Designing a minibinder against CheD

This site on the chemotaxis protein CheD from Haloarculaceae posed a mixed chemical problem. Built largely from loops, it set backbone polar groups beside hydrophobic and charged side chains. A binder had to cover nonpolar surface while compensating any polar group that it stripped of water.

The target sequence: MSDDMYTGGATRVTRDRRVVGVANYDVASDGETLVAYGLGACVAVGLYDEQNGIGALAHTMLPEEPADATAAPGKYADATLRAMLQEIVEAGGAYGSLEGWLVGGADIFPVEHFDLPQGVGERTASVVRDELAALDIPVVAEQIGGSEGRTVEFDTATGDRYIRRANSNKAVIFGDDNPNQNPRE

The starting binder, 66 residues with two helices: RRLRRLTDEEIDEEVEEIYEESDRKVERGLDAHPGMPESEKEAIRLMSEHEQKQQEESMKEIEKQR

Predicted starting complex, target first:
Amino acid sequence: MSDDMYTGGATRVTRDRRVVGVANYDVASDGETLVAYGLGACVAVGLYDEQNGIGALAHTMLPEEPADATAAPGKYADATLRAMLQEIVEAGGAYGSLEGWLVGGADIFPVEHFDLPQGVGERTASVVRDELAALDIPVVAEQIGGSEGRTVEFDTATGDRYIRRANSNKAVIFGDDNPNQNPRE
Amino acid sequence: RRLRRLTDEEIDEEVEEIYEESDRKVERGLDAHPGMPESEKEAIRLMSEHEQKQQEESMKEIEKQR
Repeated sequence: MSDDMYTGGATRVTRDRRVVGVANYDVASDGETLVAYGLGACVAVGLYDEQNGIGALAHTMLPEEPADATAAPGKYADATLRAMLQEIVEAGGAYGSLEGWLVGGADIFPVEHFDLPQGVGERTASVVRDELAALDIPVVAEQIGGSEGRTVEFDTATGDRYIRRANSNKAVIFGDDNPNQNPRE
Repeated sequence: RRLRRLTDEEIDEEVEEIYEESDRKVERGLDAHPGMPESEKEAIRLMSEHEQKQQEESMKEIEKQR
């Protein structure tokens, strides 16, 4: 009976990783890991409904959609938040359970001589903070600014968040108020 | 639990799909702003190209090590 060798081969360890590309977002409801690689000036925005196990991650580029735009979710932070929230609710989530976090916005691509203002990452973060505050969604963690690229991995099964900096092979746990005393590895 | 590591072929295919989708969204967004100066549109394209290159480099580096 125990010799069946059915003790959990490949099917037991299979896990889904989904990459959230520039100007895109994704919503996970089955414990998938969402990853945003190489955040430079872009800002990753995460939302997590721990009670229902639903997470979302956006790889946003710009702070606010101009008034003359049609909806273009994924690129502008304000439009992306609206789309993510709608999809979270459609997946069975609830606004009252959501927490948010932000990572990225480094100063590594100055475009001032092309009429794109400097500080786009910090401005994007400000828009996200204001929008989440208007919805009573608390921001529980931020790592914005600096001069290094980052990759964030968001395990939606547990709510754990890991950051890898451009010069590091180690994923460091990105926590609320417990700064990185127990790095992953 | 440990997620399955992507092969080089899987990484390359996923990167291509992600880049194509991101590029379409950036271009759709620029087309939706007829009043934006062309110099500003070009700056946004350059930002997107830089971010996607950094995304690709980071993805290849990290996924090869997992």

All structures and outcomes were computed rather than measured, with effects on binding inferred from the interfaces of predicted complexes. Each variant was made from, and compared with, the working design, meaning the best one so far. Mutated positions always refer to the binder.

1. The first variant combined A to G at position 43, L to R at 46, E to Q at 51 and M to F at 59. On the target, the alanine had touched F114 and L116, the leucine F114, and the methionine Y37, while the glutamate hydrogen-bonded to the backbone of G40, A41 and C42. The variant ranked worse. It could not be placed reliably, and no single mutation could be blamed.

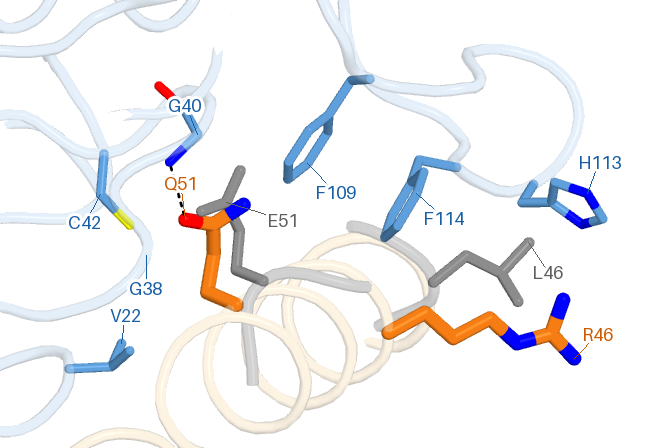
E to Q at position 51 and L to R at 46 near target G40, C42, F109 and F114, with old side chains gray, new ones orange and target residues blue. Here and below, any dashes link polar atoms that lie close in one sampled model; a bond that most other predictions lack is treated as absent in the text.

2. Next came R to E at position 1, L to F at 3, I to R at 44 and R to Y at 66. The first two had no stable contacts; binder I44 lay against target L62 and L116, and binder R66 against target R17. This set ranked worse, with its placement uncertain. Putting a charge between leucines was one possible cause.

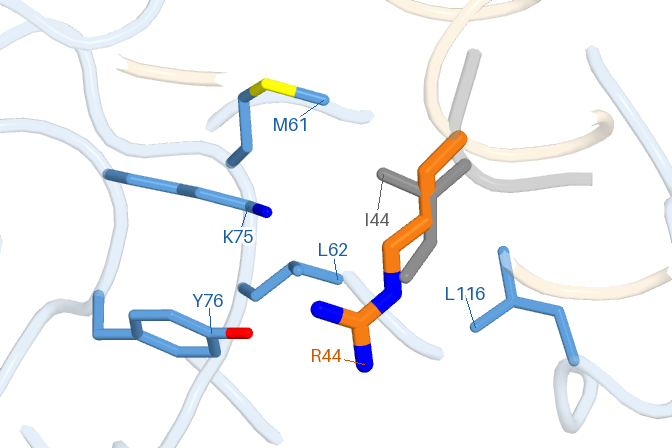
I to R at position 44, overlaid on the earlier pose, near target M61, L62 and L116.

3. E to I at position 51 replaced only the glutamate bonded to the target's G40–C42 backbone. The result ranked worse. No dependable pose emerged, plausibly because isoleucine cannot accept hydrogen bonds from backbone amides.

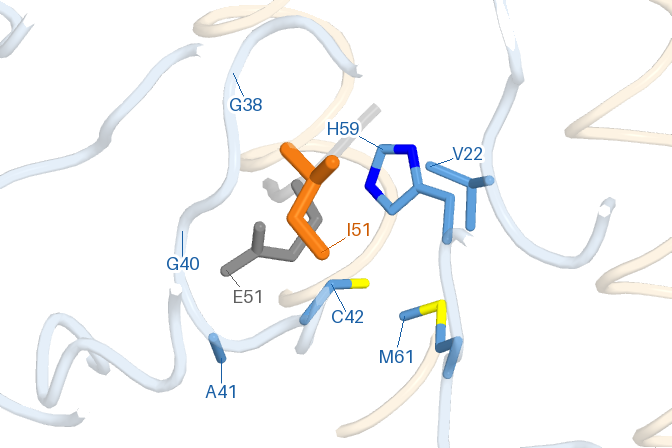
E to I at position 51 beside target G40, A41 and C42.

4. L to A at position 46 shortened a second-helix side chain that rested on target F114. It ranked far better and became the working design. The alanine touched both F109 and F114 of the target, suggesting that a small group let the helix settle against these rings.

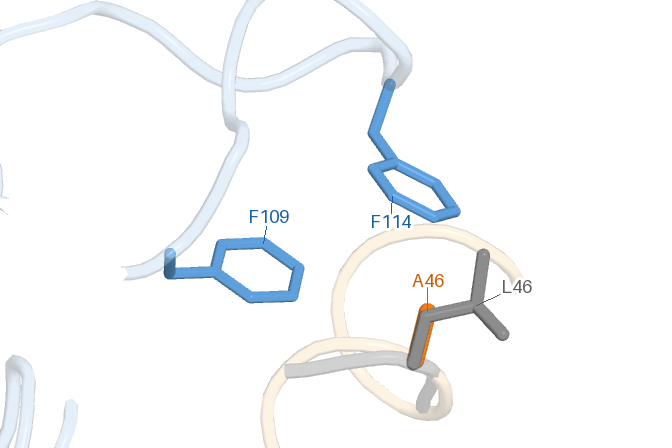
L to A at position 46 with target F109 and F114.

5. Q to K at position 55 changed a residue that hydrogen-bonded to the target's V22 backbone and leaned on its Y37. The variant ranked far worse and had no trustworthy pose. Lysine adds charge and cannot accept a hydrogen bond, so it probably made a poor substitute for the amide.

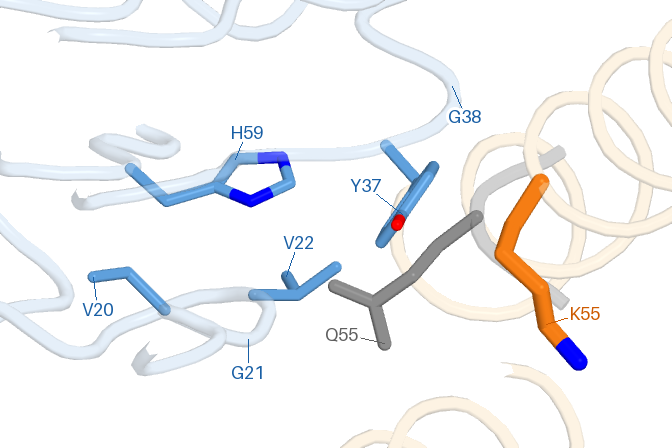
Q to K at position 55 near target V22 and Y37.

6. This variant joined L to E at position 6, A to F at 32, A to E at 43 and I to T at 62. On the target, position 6 had grazed R17, 32 had touched T70, 43 had met F114, D115 and L116, and 62 had covered Y37, T151 and R164. It ranked far worse. The binder shifted, its E43 only brushed target F109 and F114, and its T62 kept just Y37. Poorer packing seemed likely, although the mutations could not be separated.

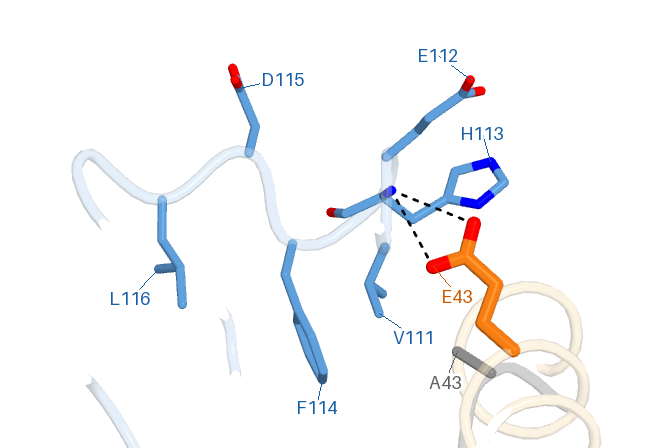
A to E at position 43 near target F114, D115 and L116.

7. R to M at position 5 altered a loop residue with no lasting target contact. This ranked worse. Methionine found no partner either, so local contacts offered no explanation, though the salt bridge from binder R66 to target E153 disappeared.

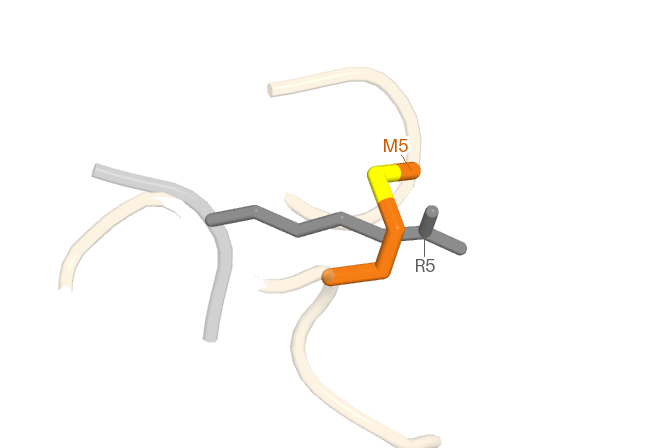
R to M at position 5, with the old binder overlaid on the new pose and no target residue near enough to draw.

8. E to A at position 63 removed a carboxylate that paired with target R17 and hydrogen-bonded to target Y37, but also lay near the target's negative E153. The variant ranked about the same and was not kept. Alanine made no stable contact, while binder E14 picked up a salt bridge to R17, perhaps compensating.

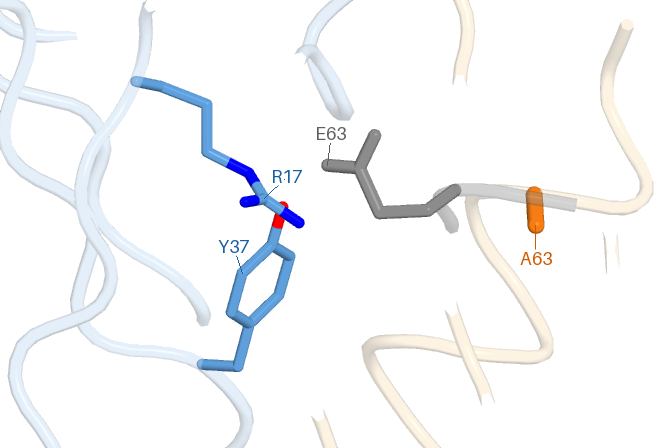
E to A at position 63 with target R17 and Y37.

9. E to L at position 51 replaced the glutamate, which now touched target V22 and G40–C42 and bonded to the backbone of G40 and A41. Leucine ranked worse. In a shifted pose it met target V22, C42 and F109, but nonpolar contact apparently could not repay the lost hydrogen bonds, consistent with the isoleucine result.

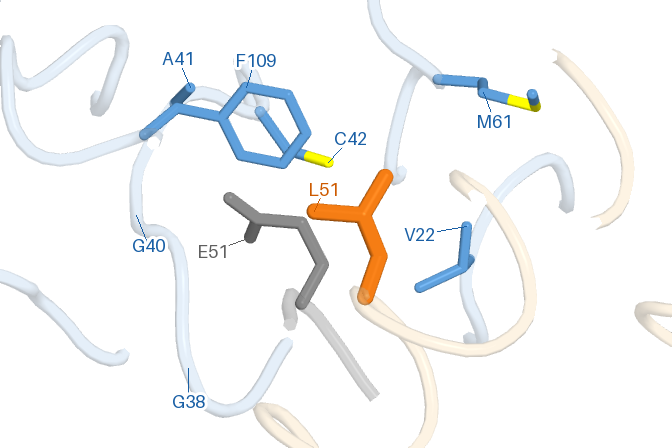
E to L at position 51 among target V22, G40, C42 and F109.

10. M to V at position 47 shortened a side chain that reached target A41, M61, F109 and L116. The mutation ranked worse. The binder moved, and valine touched only target F109 and V120, probably lacking the length to fill this hydrophobic pocket.

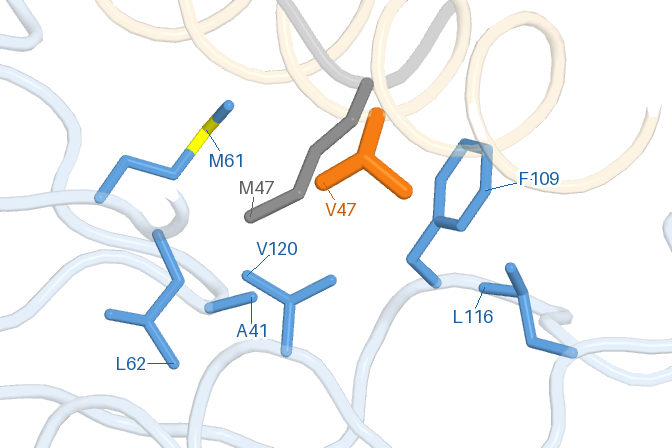
M to V at position 47 among target A41, M61, F109 and V120.

11. L to D at position 6 put an acid where leucine had grazed target R17. It ranked worse. Aspartate formed no salt bridge or other stable contact, and binder E14 left target R12; these small changes gave no clear explanation.

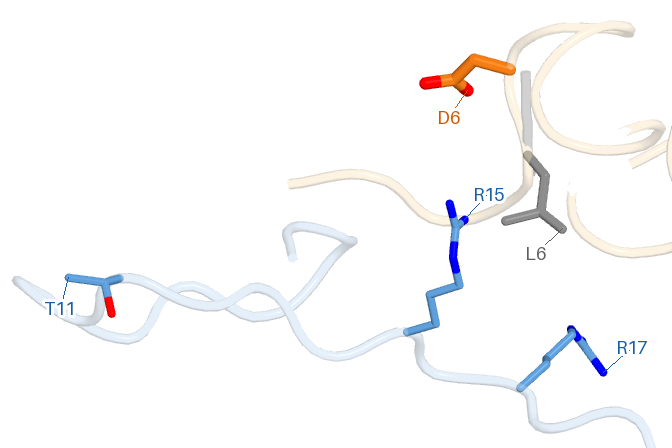
L to D at position 6 near target R15 and R17.

12. A to G at position 43, now alone, removed a methyl group lying against target F114, D115 and L116. This variant ranked better and was carried forward. Glycine only skimmed the target, while binder S39 gained packing against target D115, and binder E14 and E21 met target V19 and N24, respectively. Glycine usually costs helix stability, but less bulk may have improved the fit.

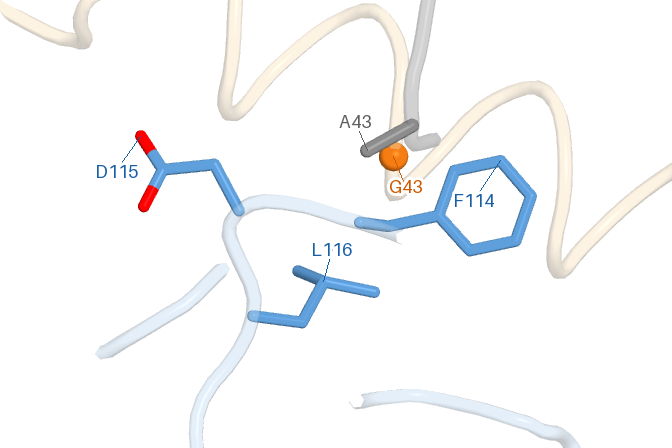
A to G at position 43 beside target F114, D115 and L116.

13. The next set was R to P at position 5, M to Y at 47, Q to R at 54 and M to I at 59. On the target, position 5 had brushed R17, 47 had met A41, M61, F109 and V120, 54 had skimmed G38–G40, I108 and G149, and 59 had touched V19 and Y37. Together they ranked better, and all entered the working design. Tyrosine kept the methionine's partners, added target C42, L62 and L116, and hydrogen-bonded to the target's M61 backbone. Arginine settled against target G38 and I108, isoleucine kept Y37, and proline still brushed R17. Fuller pocket filling was a plausible reason, but no variant isolated it.

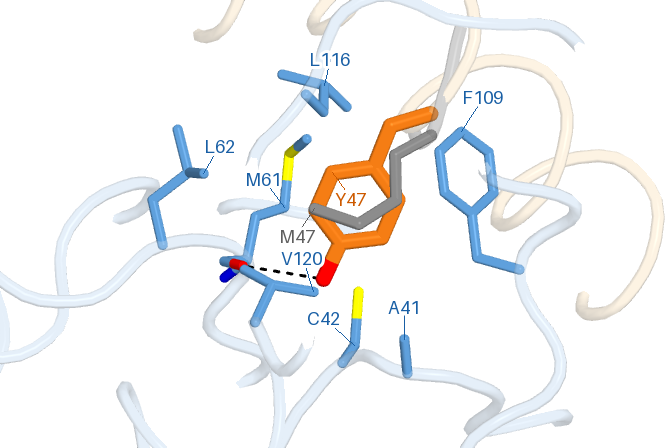
M to Y at position 47 among target C42, M61, L62, F109 and L116.

14. K to E at position 25 accompanied A to I at 46, E to L at 63 and R to E at 66. On the target, the lysine had bonded to N24 and the P73 backbone, the alanine had touched F114, the glutamate had engaged R17 and Y37, and the arginine had paired with E153 near R17 and R164. The combination ranked far worse, with no reliable placement. Lost polar bonds or renewed bulk at 46 could have contributed.

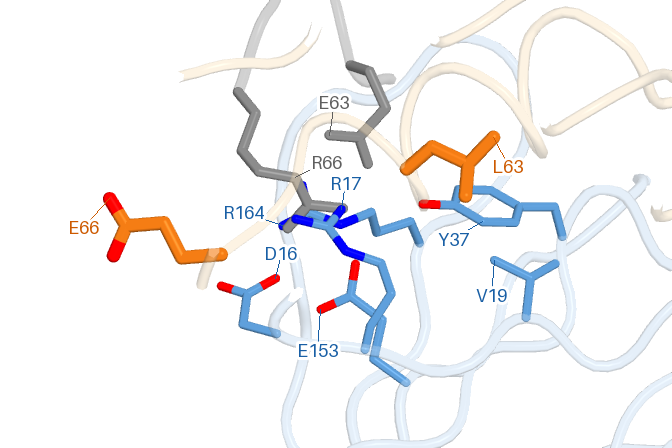
R to E at position 66 and E to L at 63, overlaid on the earlier pose, near target R17, Y37, E153 and R164.

15. E to A at position 40 trimmed a residue in light contact with target D115 and L116. Alanine ranked worse. It still grazed D115, while the distant binder L3 lost target R17, T33 and E153, for reasons the contacts left unclear.

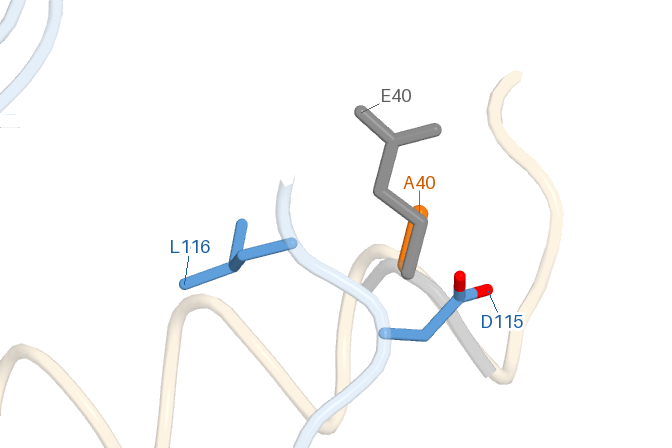
E to A at position 40 with target D115 and L116.

16. H to F at position 50 exchanged the ring resting on target F109 and P110. The two designs ranked about level, and histidine stayed. Phenylalanine met target I108 and F109, suggesting that either ring could serve.

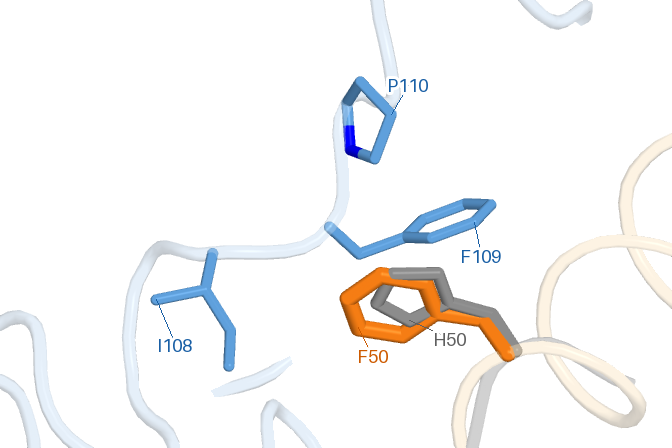
H to F at position 50 beside target I108, F109 and P110.

17. This variant carried R to H at position 4, E to M at 14, Y to M at 47 and Q to P at 55. On the target, the arginine had hydrogen-bonded to T14, D16 and R17, the glutamate had paired with R15, the tyrosine had filled the M61 pocket, and the glutamine had bonded to the V22 backbone. It ranked far worse and gave no credible pose. Proline, which disrupts helices and lacks glutamine's side-chain amide, was a likely but unproven contributor.

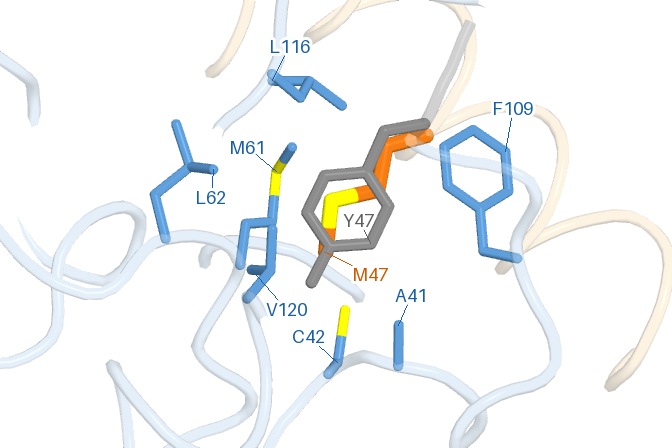
Y to M at position 47 among target A41, M61, F109 and L116.

18. S to A at position 58 removed the hydroxyl from a residue lying on target Y37. The variant ranked worse. Alanine kept that contact, leaving no local explanation, although binder L3 lost target E153 and binder R4 lost its backbone bond to target D16.

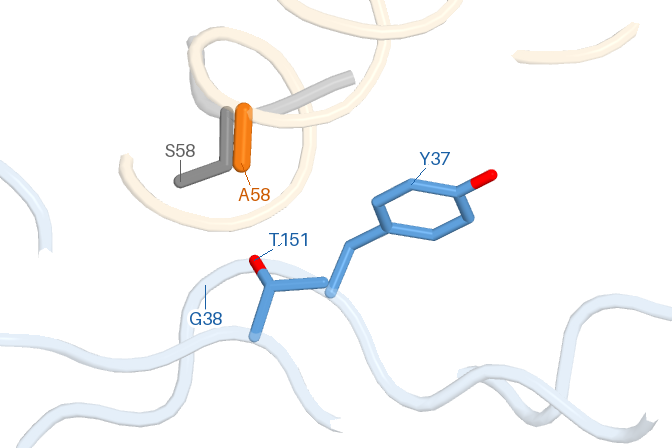
S to A at position 58 near target Y37, G38 and T151.

The best design overall was variant 13, which ranked far better than the start and had a confidently predicted interface. It carried R to P at position 5, A to G at 43, L to A at 46, M to Y at 47, Q to R at 54 and M to I at 59.

Its sequence: RRLRPLTDEEIDEEVEEIYEESDRKVERGLDAHPGMPESEKEGIRAYSEHEQKRQEESIKEIEKQR

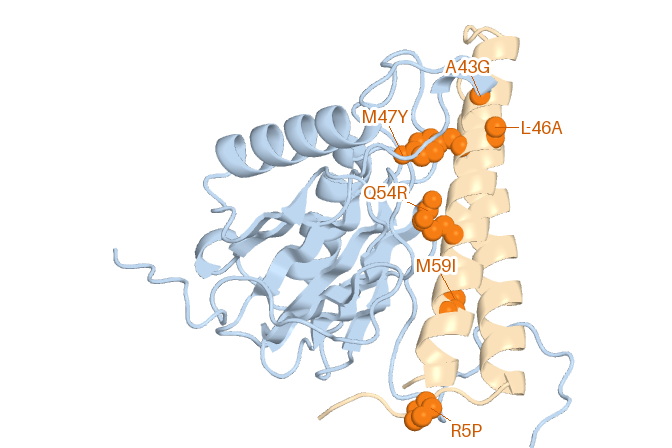
The whole final complex, with the target pale blue, the binder pale orange and side chains that differ from the start as orange spheres.

The predictions favored a binder whose second helix combined backbone recognition with close packing. Binder E51 bonded to the target's G40–C42 backbone, and binder Q55 to that of target V22. Small residues were preferred at 43 and 46, facing target F109 and F114. Position 47 suited a large side chain reaching target M61, with tyrosine in the best design, and 50 accepted either ring tried. Binder S58, I59 and I62 covered target Y37, while first-helix glutamates paired with target R12 and R15. The predictions argued against hydrophobic replacements at 51, lysine at 55, a short branched residue at 47 and bulk at 46, and, less certainly, against charge at 43 or 44.